Researcher: The target is asparagine synthetase B from Bacteroidota.

Target sequence: MKKSLVLVIIMFLGTLSSVNAQKFAGLQKSPTDISYAKKDRNAKPEIKVVYSRPQKKGRKIFGSLAAYDKVWRTGADEATEIRFSQDVKMGDKAIKTGTYSLFTIPGEKEWTIIINSDLDSWGAYSYDKSKDVARIKVPVASGDELEVFSIAFKKVDKGYHMVMGWDTTRVEVPFYL

Starting minibinder: QSLQDYIESLKTFINIVLEFLEFLNNIIKEKMDDDDAEEFMMKIEFFAQDLKQILEKLEKIQQ

The predicted pose of the binder on its target:
């Protein structure tokens, strides 16, 4: 068989392989982001949050898009994931080291913060209350308008406050180490 | 017809509705723009939460 014919066969086989080539997803419209709680910039994070960040886009958020008194995935797409590199207390509730889902129940004057052992939920549709490991309530505060749902940590005595904001709504969740 | 038979019929109907909501949720996730899809998916999720609360109350009555 001539070298030219072998090359054509190889190229043809290559085109057959490309018909079944790996498909890759495009960028998420609510980008996934990471927020850390660290002692300093060189330390390993003590708390890590992975979440997708929806935009307000002129909508009313809490009490409308995110209804009050409903379990919310605390972000977009997959439920927000929170990892503790050691045992912590959320308020007075002990939580073992590990990775959890973070759900919330927004309310007008307070939110319920839920740490749940069930992972990889898309939204809150499959939320299973029997998998809750801790719940606390935190008061609602106000802040400047935020277009993008945001989670950040601030250092406090003996730990961190996880600050969550979207639109003009703010909540702070105390984590002690 | 006993109260238990009525409750079981309601639970069956509610579970059929929940299966349909799950089907809609999956279609919307695959086919719609993120902005419109997110809003509609959240409405479906919140309705499903109401239905699941009704199921919990019905189960407590049966106990």
């Amino acid at each position: 068989m001539k070298k030219s014919l072998v090359l054509v066969i190889i190229m043809f086989l290559g085109t057959l392989s490309s018909v079944n080539a790996q498909k890759f997803a495009g960028l998420q419209k609510s980008p996934t982001d990471i927020s850390y709680a660290k002692k300093d910039r060189n330390a390993k994070p003590e708390i890590k949050v992975v979440y997708s960040r929806p935009q307000k886009k002129g909508r009313k958020i809490f009490g409308s898009l995110a209804a009050y008194d409903k379990v919310w995935r605390t972000g977009a797409d997959e439920a927000t994931e929170i990892r503790f590199s050691q045992d912590v207390k959320m308020g007075d509730k002990a939580i073992k080291t590990g990775t959890y889902s973070l759900f919330t129940i927004p309310g007008e004057k307070e939110w319920t913060i839920i740490i749940n052992s069930d992972l990889d939920s898309w939204g809150a549709y499959s939320y299973d209350k029997s998998k809750d490991v801790a719940r606390i309530k935190v008061p609602v505060a106000s802040g400047d308008e935020l277009e993008v749902f945001s989670i950040a940590f601030k250092k406090v005595d003996k730990g961190y406050h996880m600050v969550m904001g979207w639109d003009t709504t703010r909540v702070e969740v105390p984590f002690y180490l | 017809q006993s109260l238990q038979d009525y409750i079981e019929s309601l639970k069956t109907f509610i579970n059929i509705v929940l299966e349909f909501l799950e089907f809609l949720n999956n279609i919307i996730k695959e086919k719609m723009d993120d902005d419109d899809a997110e809003e509609f998916m959240m409405k479906i999720e919140f309705f499903a939460q109401d239905l699941k609360q009704i199921l919990e109350k019905l189960e407590k009555i049966q106990q």

Modeller: Every structure here, and every gain, loss or lack of change in binding, is computed rather than measured.

Researcher: What does M41S, in the binder's second helix, do?

Modeller: Computed binding goes up. Methionine only grazes target R73 and W122, whereas serine hydrogen-bonds to R73 and rests against W122. A small polar side chain seems to suit the space beside that arginine. This candidate becomes the parent sequence, the best so far and the basis for comparison.

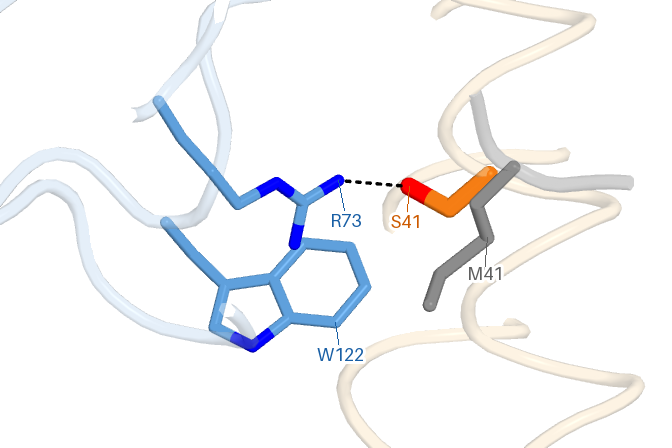
M41S is shown near target R73 and W122, with the old side chain gray, the new one orange and target residues blue. Only one of the repeated predictions is pictured each time, with dashes for its possible hydrogen bonds; a bond that most other predictions lack is treated as absent in the text.

Researcher: What about D33E and D34N in the binder's loop, with M42F and K52A in its second helix?

Modeller: Together they are expected to hurt, so the parent sequence stays. Phenylalanine keeps methionine's contact with target L65 but trades A66 and W72 for A76. Alanine cannot make lysine's hydrogen bond to the backbone of target Y125, while both loop residues remain peripheral. Either set of lost contacts could explain the decline.

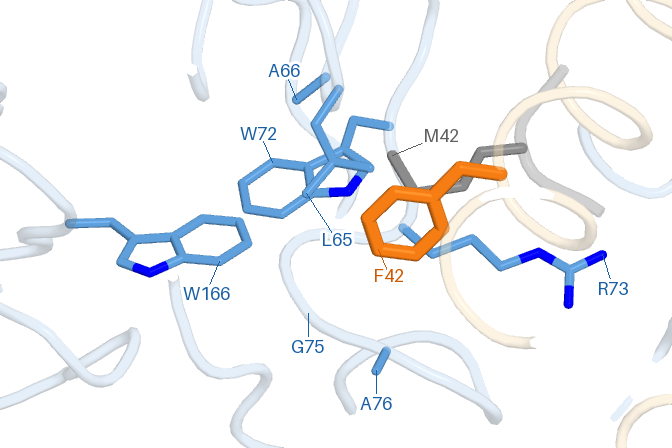
M42F is shown among target L65, A66, W72 and A76.

Researcher: And L21M, in the first helix?

Modeller: Computed binding is essentially unchanged. Leucine and methionine both only skim target Y125, so there is apparently little to gain or lose. L21 stays.

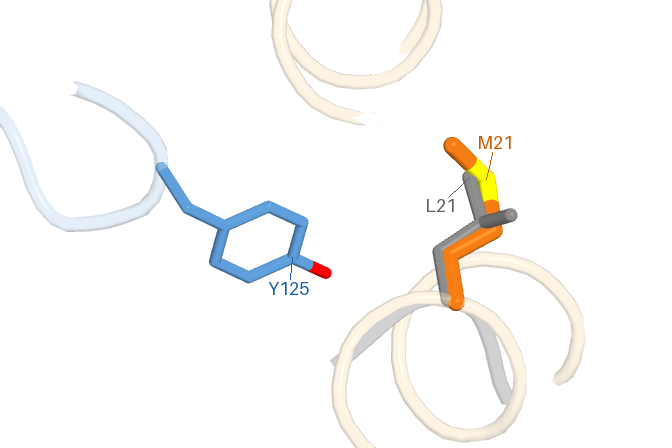
L21M is shown beside target Y125.

Researcher: How does a candidate with L18Q, D34R, F46S and Q49H fare?

Modeller: Computed binding goes down, and the candidate has no reliable placement on the target. In the parent sequence, F46 lies against target A66, A67 and K70, Q49 hydrogen-bonds to the backbone of target V71, and the L18 backbone bonds to target Y125. Removing the ring at 46 may contribute, but the effects cannot be separated. None of these substitutions is kept.

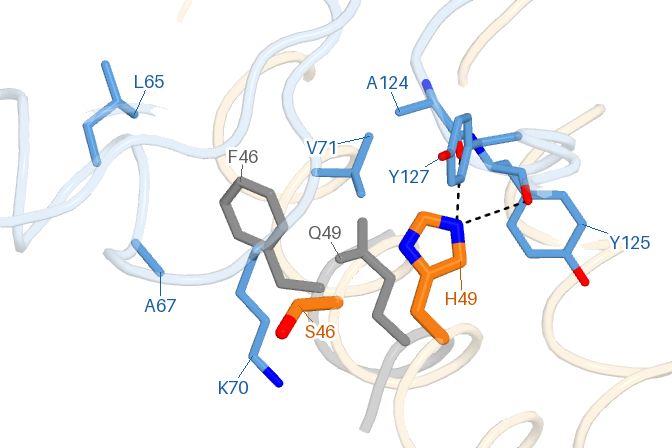
Q49H and F46S are shown with target A67, K70 and V71.

Researcher: What if the second helix takes E45V and Q49V?

Modeller: That pair is expected to hurt badly and is dropped. Binder E45 forms a salt bridge with target R73 and a hydrogen bond to the A124 backbone, while Q49 bonds to the target V71 backbone. Valine side chains can do none of this, a likely cause, though the new arrangement is too uncertain to inspect.

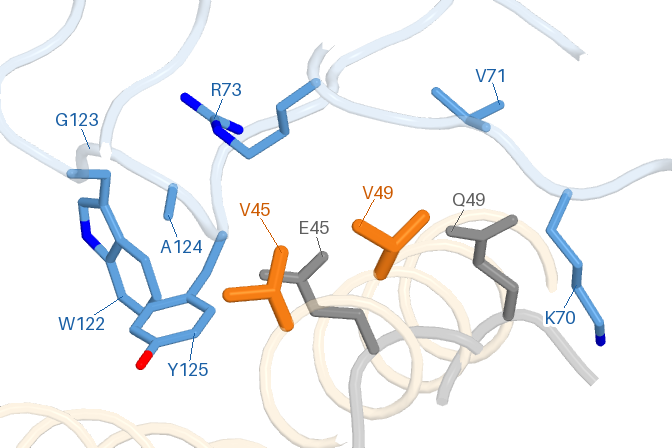
E45V and Q49V are shown with target V71, R73, A124 and Y125.

Researcher: What does F46L do alone?

Modeller: It lowers computed binding, so F46 stays. No dependable complex emerges. Leucine is still hydrophobic, which suggests that the target patch at A66, A67 and K70 prefers the broad face of a ring.

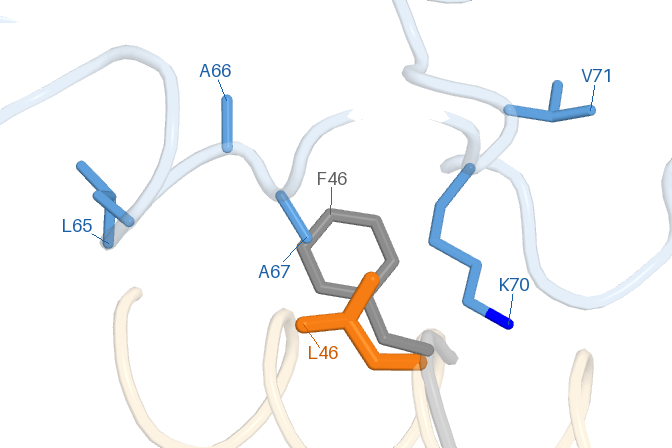
F46L is shown near target A66, A67 and K70.

Researcher: And D35Y, at the start of the second helix?

Modeller: Computed binding falls steeply. Aspartate lies against target K57 and forms a salt bridge with it. Tyrosine removes the charge and adds bulk, and either could matter, since its position cannot be predicted with confidence. The parent sequence keeps D35.

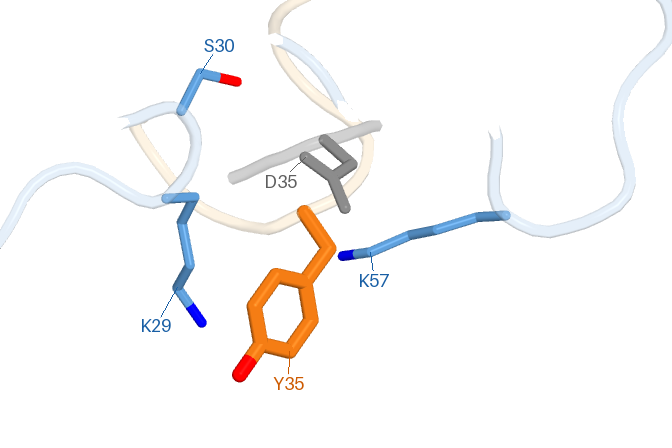
D35Y is overlaid on the parent sequence's pose, near target K29, S30 and K57.

Researcher: How about two lysines in that helix, E38K and M42K?

Modeller: They are expected to hurt a great deal, and neither is retained. Binder E38 touches target A76, and M42 nestles against target L65, A66 and W72. The candidate's pose is unresolved, but two positive charges are plausibly unwelcome on a partly hydrophobic surface near target R73.

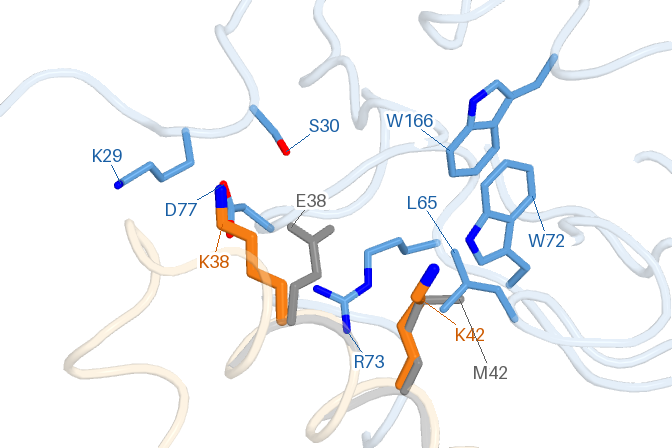
E38K and M42K are overlaid on the parent sequence's pose, near target L65, W72, R73 and D77.

Researcher: What happens with E45Q?

Modeller: Computed binding goes down, leaving E45 in place. Glutamine has nearly the shape of glutamate but cannot form its salt bridge with target R73. Negative charge therefore seems useful here, although there is no trustworthy pose to confirm why.

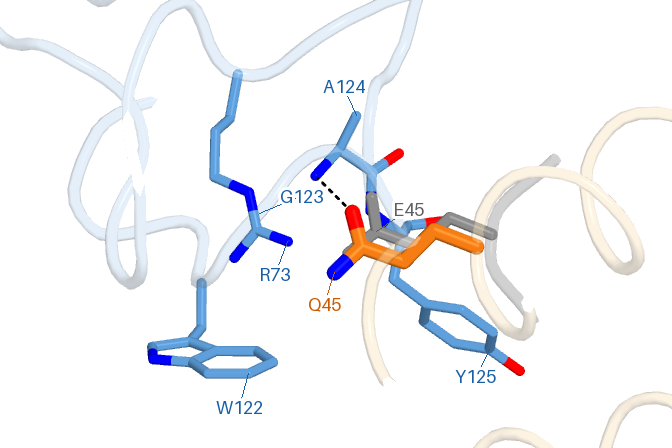
E45Q is shown with target R73 and the loop from W122 to Y125.

Researcher: And L18F, in the first helix?

Modeller: It is expected to hurt. Phenylalanine leans on target Y125, but the backbone hydrogen bond from position 18 to that residue disappears, as does the one from binder E22. Binder E45 also loses its bond to target A124, and S41 its contact with target W122. The larger ring may push the binder out of register with this loop, and L18 stays.

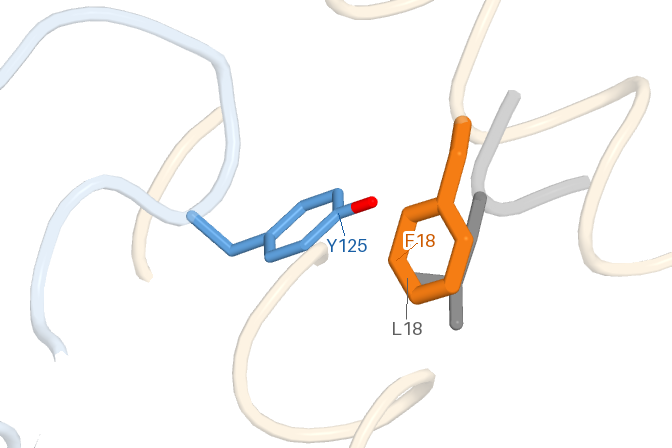
L18F is shown beside target Y125.

Researcher: What about M42N with F46Y, both in the second helix?

Modeller: Computed binding rises, and both enter the parent sequence. Asparagine exchanges methionine's nonpolar contacts for hydrogen bonds to target R73 and the L65 backbone. Tyrosine keeps a ring against target A67 and K70, though the A66 contact goes. The new bonds may outweigh the lost packing, but neither substitution can take the credit alone.

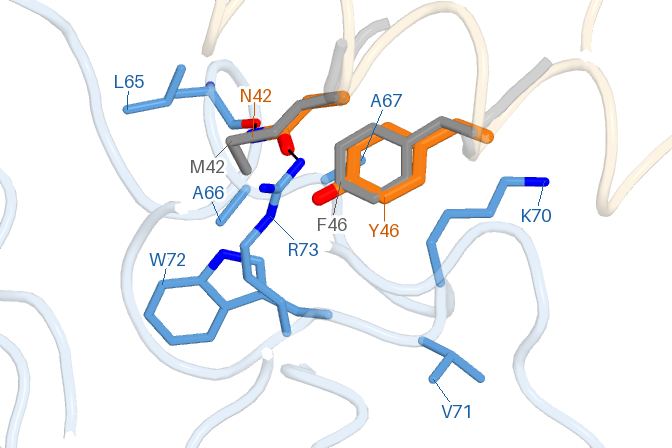
F46Y and M42N are shown with target L65, A67, K70 and R73.

Researcher: How do E22D and E38V compare with that?

Modeller: They bring computed binding down and are set aside. Aspartate at 22 preserves the contacts with target Y125. In the current parent sequence, E38 forms a salt bridge with target R59, whereas valine merely brushes target R73. Giving up that bridge for so little is the likelier cause.

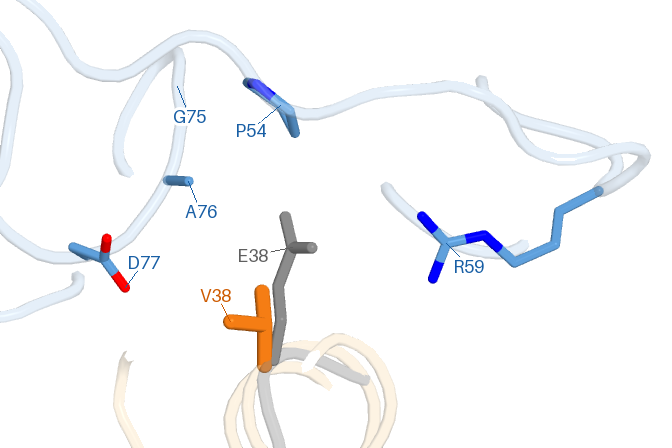
E38V is shown near target P54, R59 and A76.

Researcher: What of L18V, D33E, S41N and K52Y together?

Modeller: Computed binding drops sharply, so the parent sequence stands. Asparagine at 41 loses serine's hydrogen bond to target R73 and its contact with W122. Tyrosine at 52 loses lysine's bond to the target Y125 backbone. Binder V18 retains its backbone bond, and new bonds from E33 to target K29 and from Y46 to target A67 apparently fail to compensate.

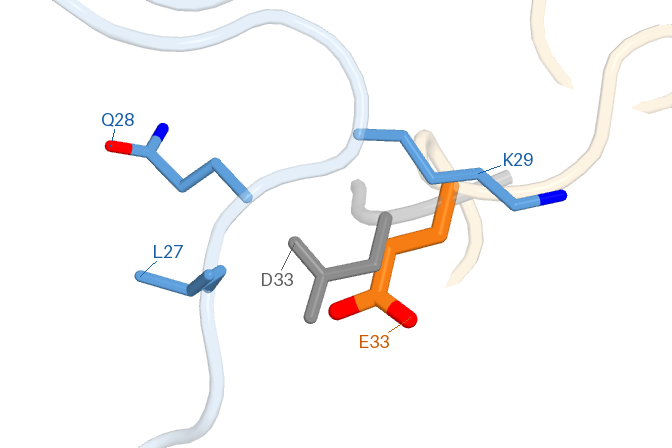
D33E is shown beside target L27, Q28 and K29.

Researcher: What does E45F do?

Modeller: It is expected to hurt severely and is discarded. The ring finds contacts with target V71, R73, A124 and Y127, but forfeits glutamate's salt bridge and hydrogen bond. Binder K29 and S41 also lose their packing against target W122, and L18 its bond to target Y125. Hydrophobic bulk seems a poor replacement for these polar interactions.

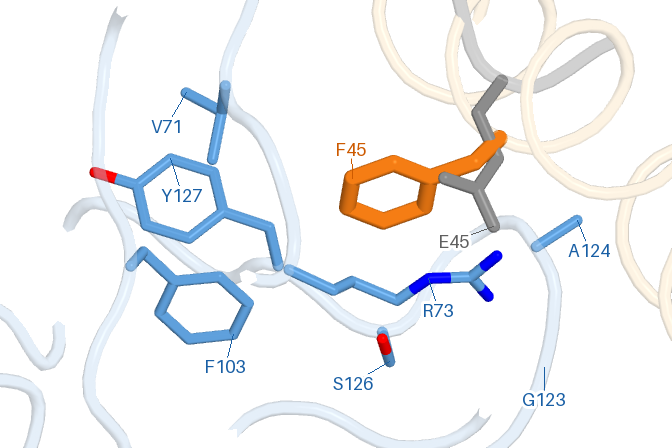
E45F is shown among target V71, R73, A124 and Y127.

Researcher: And E45D?

Modeller: This one is expected to help, and it joins the parent sequence. Aspartate keeps the salt bridge with target R73 and hydrogen-bonds to the backbone of Y125 as well as A124. Binder N25 gains contact with target W122 and D33 bonds to the target K29 backbone, although D33 also nears the like-charged target D77 and E22 loses its backbone bond. The shorter acid may let the target's loop sit closer.

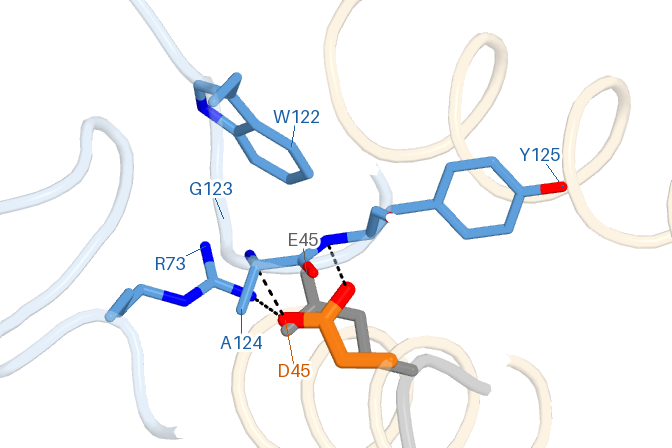
E45D is shown with target R73, A124 and Y125.

Researcher: How does I28Y in the first helix fare with E39D in the second?

Modeller: Computed binding goes down, and neither is carried forward. Tyrosine, like isoleucine, hardly reaches target W122. Aspartate keeps the contact with target L65 and adds a salt bridge to R59, so the contacts do not explain the decline.

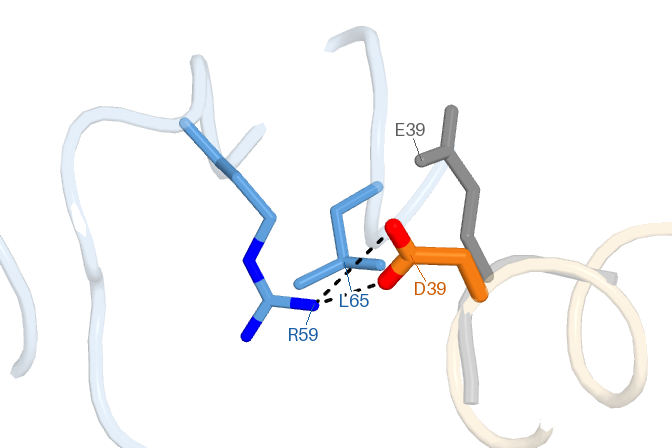
E39D is shown near target R59 and L65.

Researcher: What about I28V by itself?

Modeller: Computed binding holds about level. Valine settles against target W122, while binder D33 loses both its bond to target K29 and its unfavorable proximity to D77. These changes may cancel out, and I28 remains.

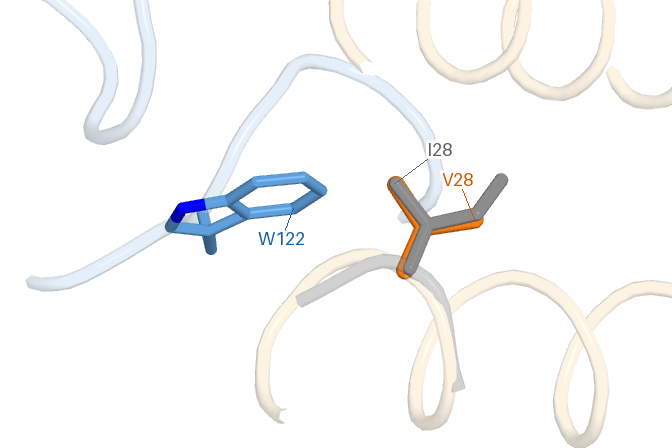
I28V is shown beside target W122.

Researcher: And E22R and N25R in the first helix, M32K in the loop and E38L in the second helix?

Modeller: Computed binding goes up, and all four are kept. Leucine trades the salt bridge with target R59 for packing against P54, L65 and A76, which the shorter valine does not achieve. Binder R25 adds a hydrogen bond to the target W122 backbone, R22 still lies against target Y125, and position 32 makes no lasting contact before or after. The gain belongs to the group, and comes despite D45 losing its salt bridge to target R73 and I44 its contact with target Y125.

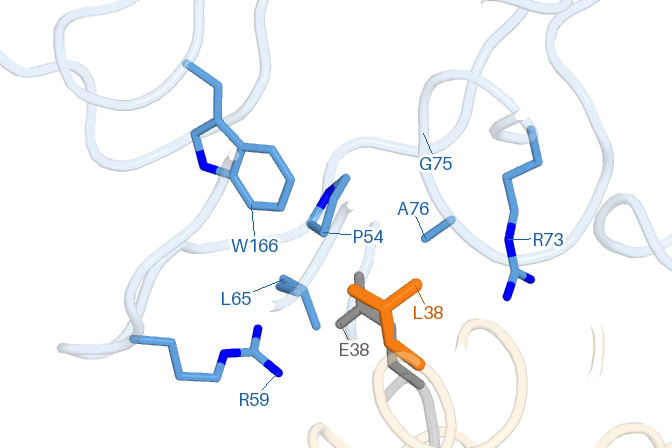
E38L is shown among target P54, R59, L65 and A76.

Researcher: Which candidate is best overall?

Modeller: That last one, which carries E22R, N25R, M32K, E38L, M41S, M42N, E45D and F46Y. Its computed binding is far above that of the starting design, and its interface is predicted with confidence.

Final sequence: QSLQDYIESLKTFINIVLEFLRFLRNIIKEKKDDDDALEFSNKIDYFAQDLKQILEKLEKIQQ

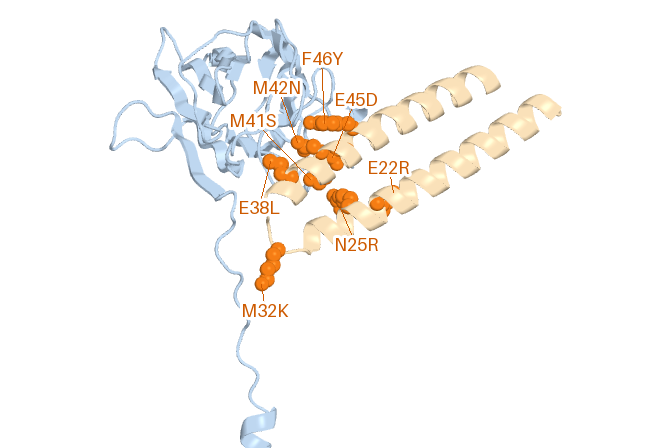
The whole final complex is shown with the target pale blue, the binder pale orange and side chains that differ from the start as orange spheres.

Researcher: What does this target want from a binder?

Modeller: The predictions favor a second helix that meets the target's loops with compact polar side chains. Serine at 41 and asparagine at 42 hydrogen-bond to target R73, and an acid at 45, preferably aspartate, engages the target backbone at A124 and Y125. Around them, the predictions favor an aromatic ring at 46 against target A67 and K70, an acid at 35 facing target K57, and leucine at 38 on target P54, L65 and A76.

Binder Q49 and K52 supply further hydrogen bonds to the target backbone, and D50 pairs with target K70. From the first helix, L18 and R22 meet target Y125, while R25 and K29 cover target W122. The preferences at 22, 25, 38, 42, 49 and 52 are less certain because they rest on combined substitutions, and D50 is never varied.

The predictions argue against removing the charge at 45, replacing the ring at 46, putting tyrosine at 35 or phenylalanine at 18, and placing lysines at 38 and 42 together. Extra hydrophobic contact is not expected to pay when it costs hydrogen bonds to the target's loop at A124 and Y125.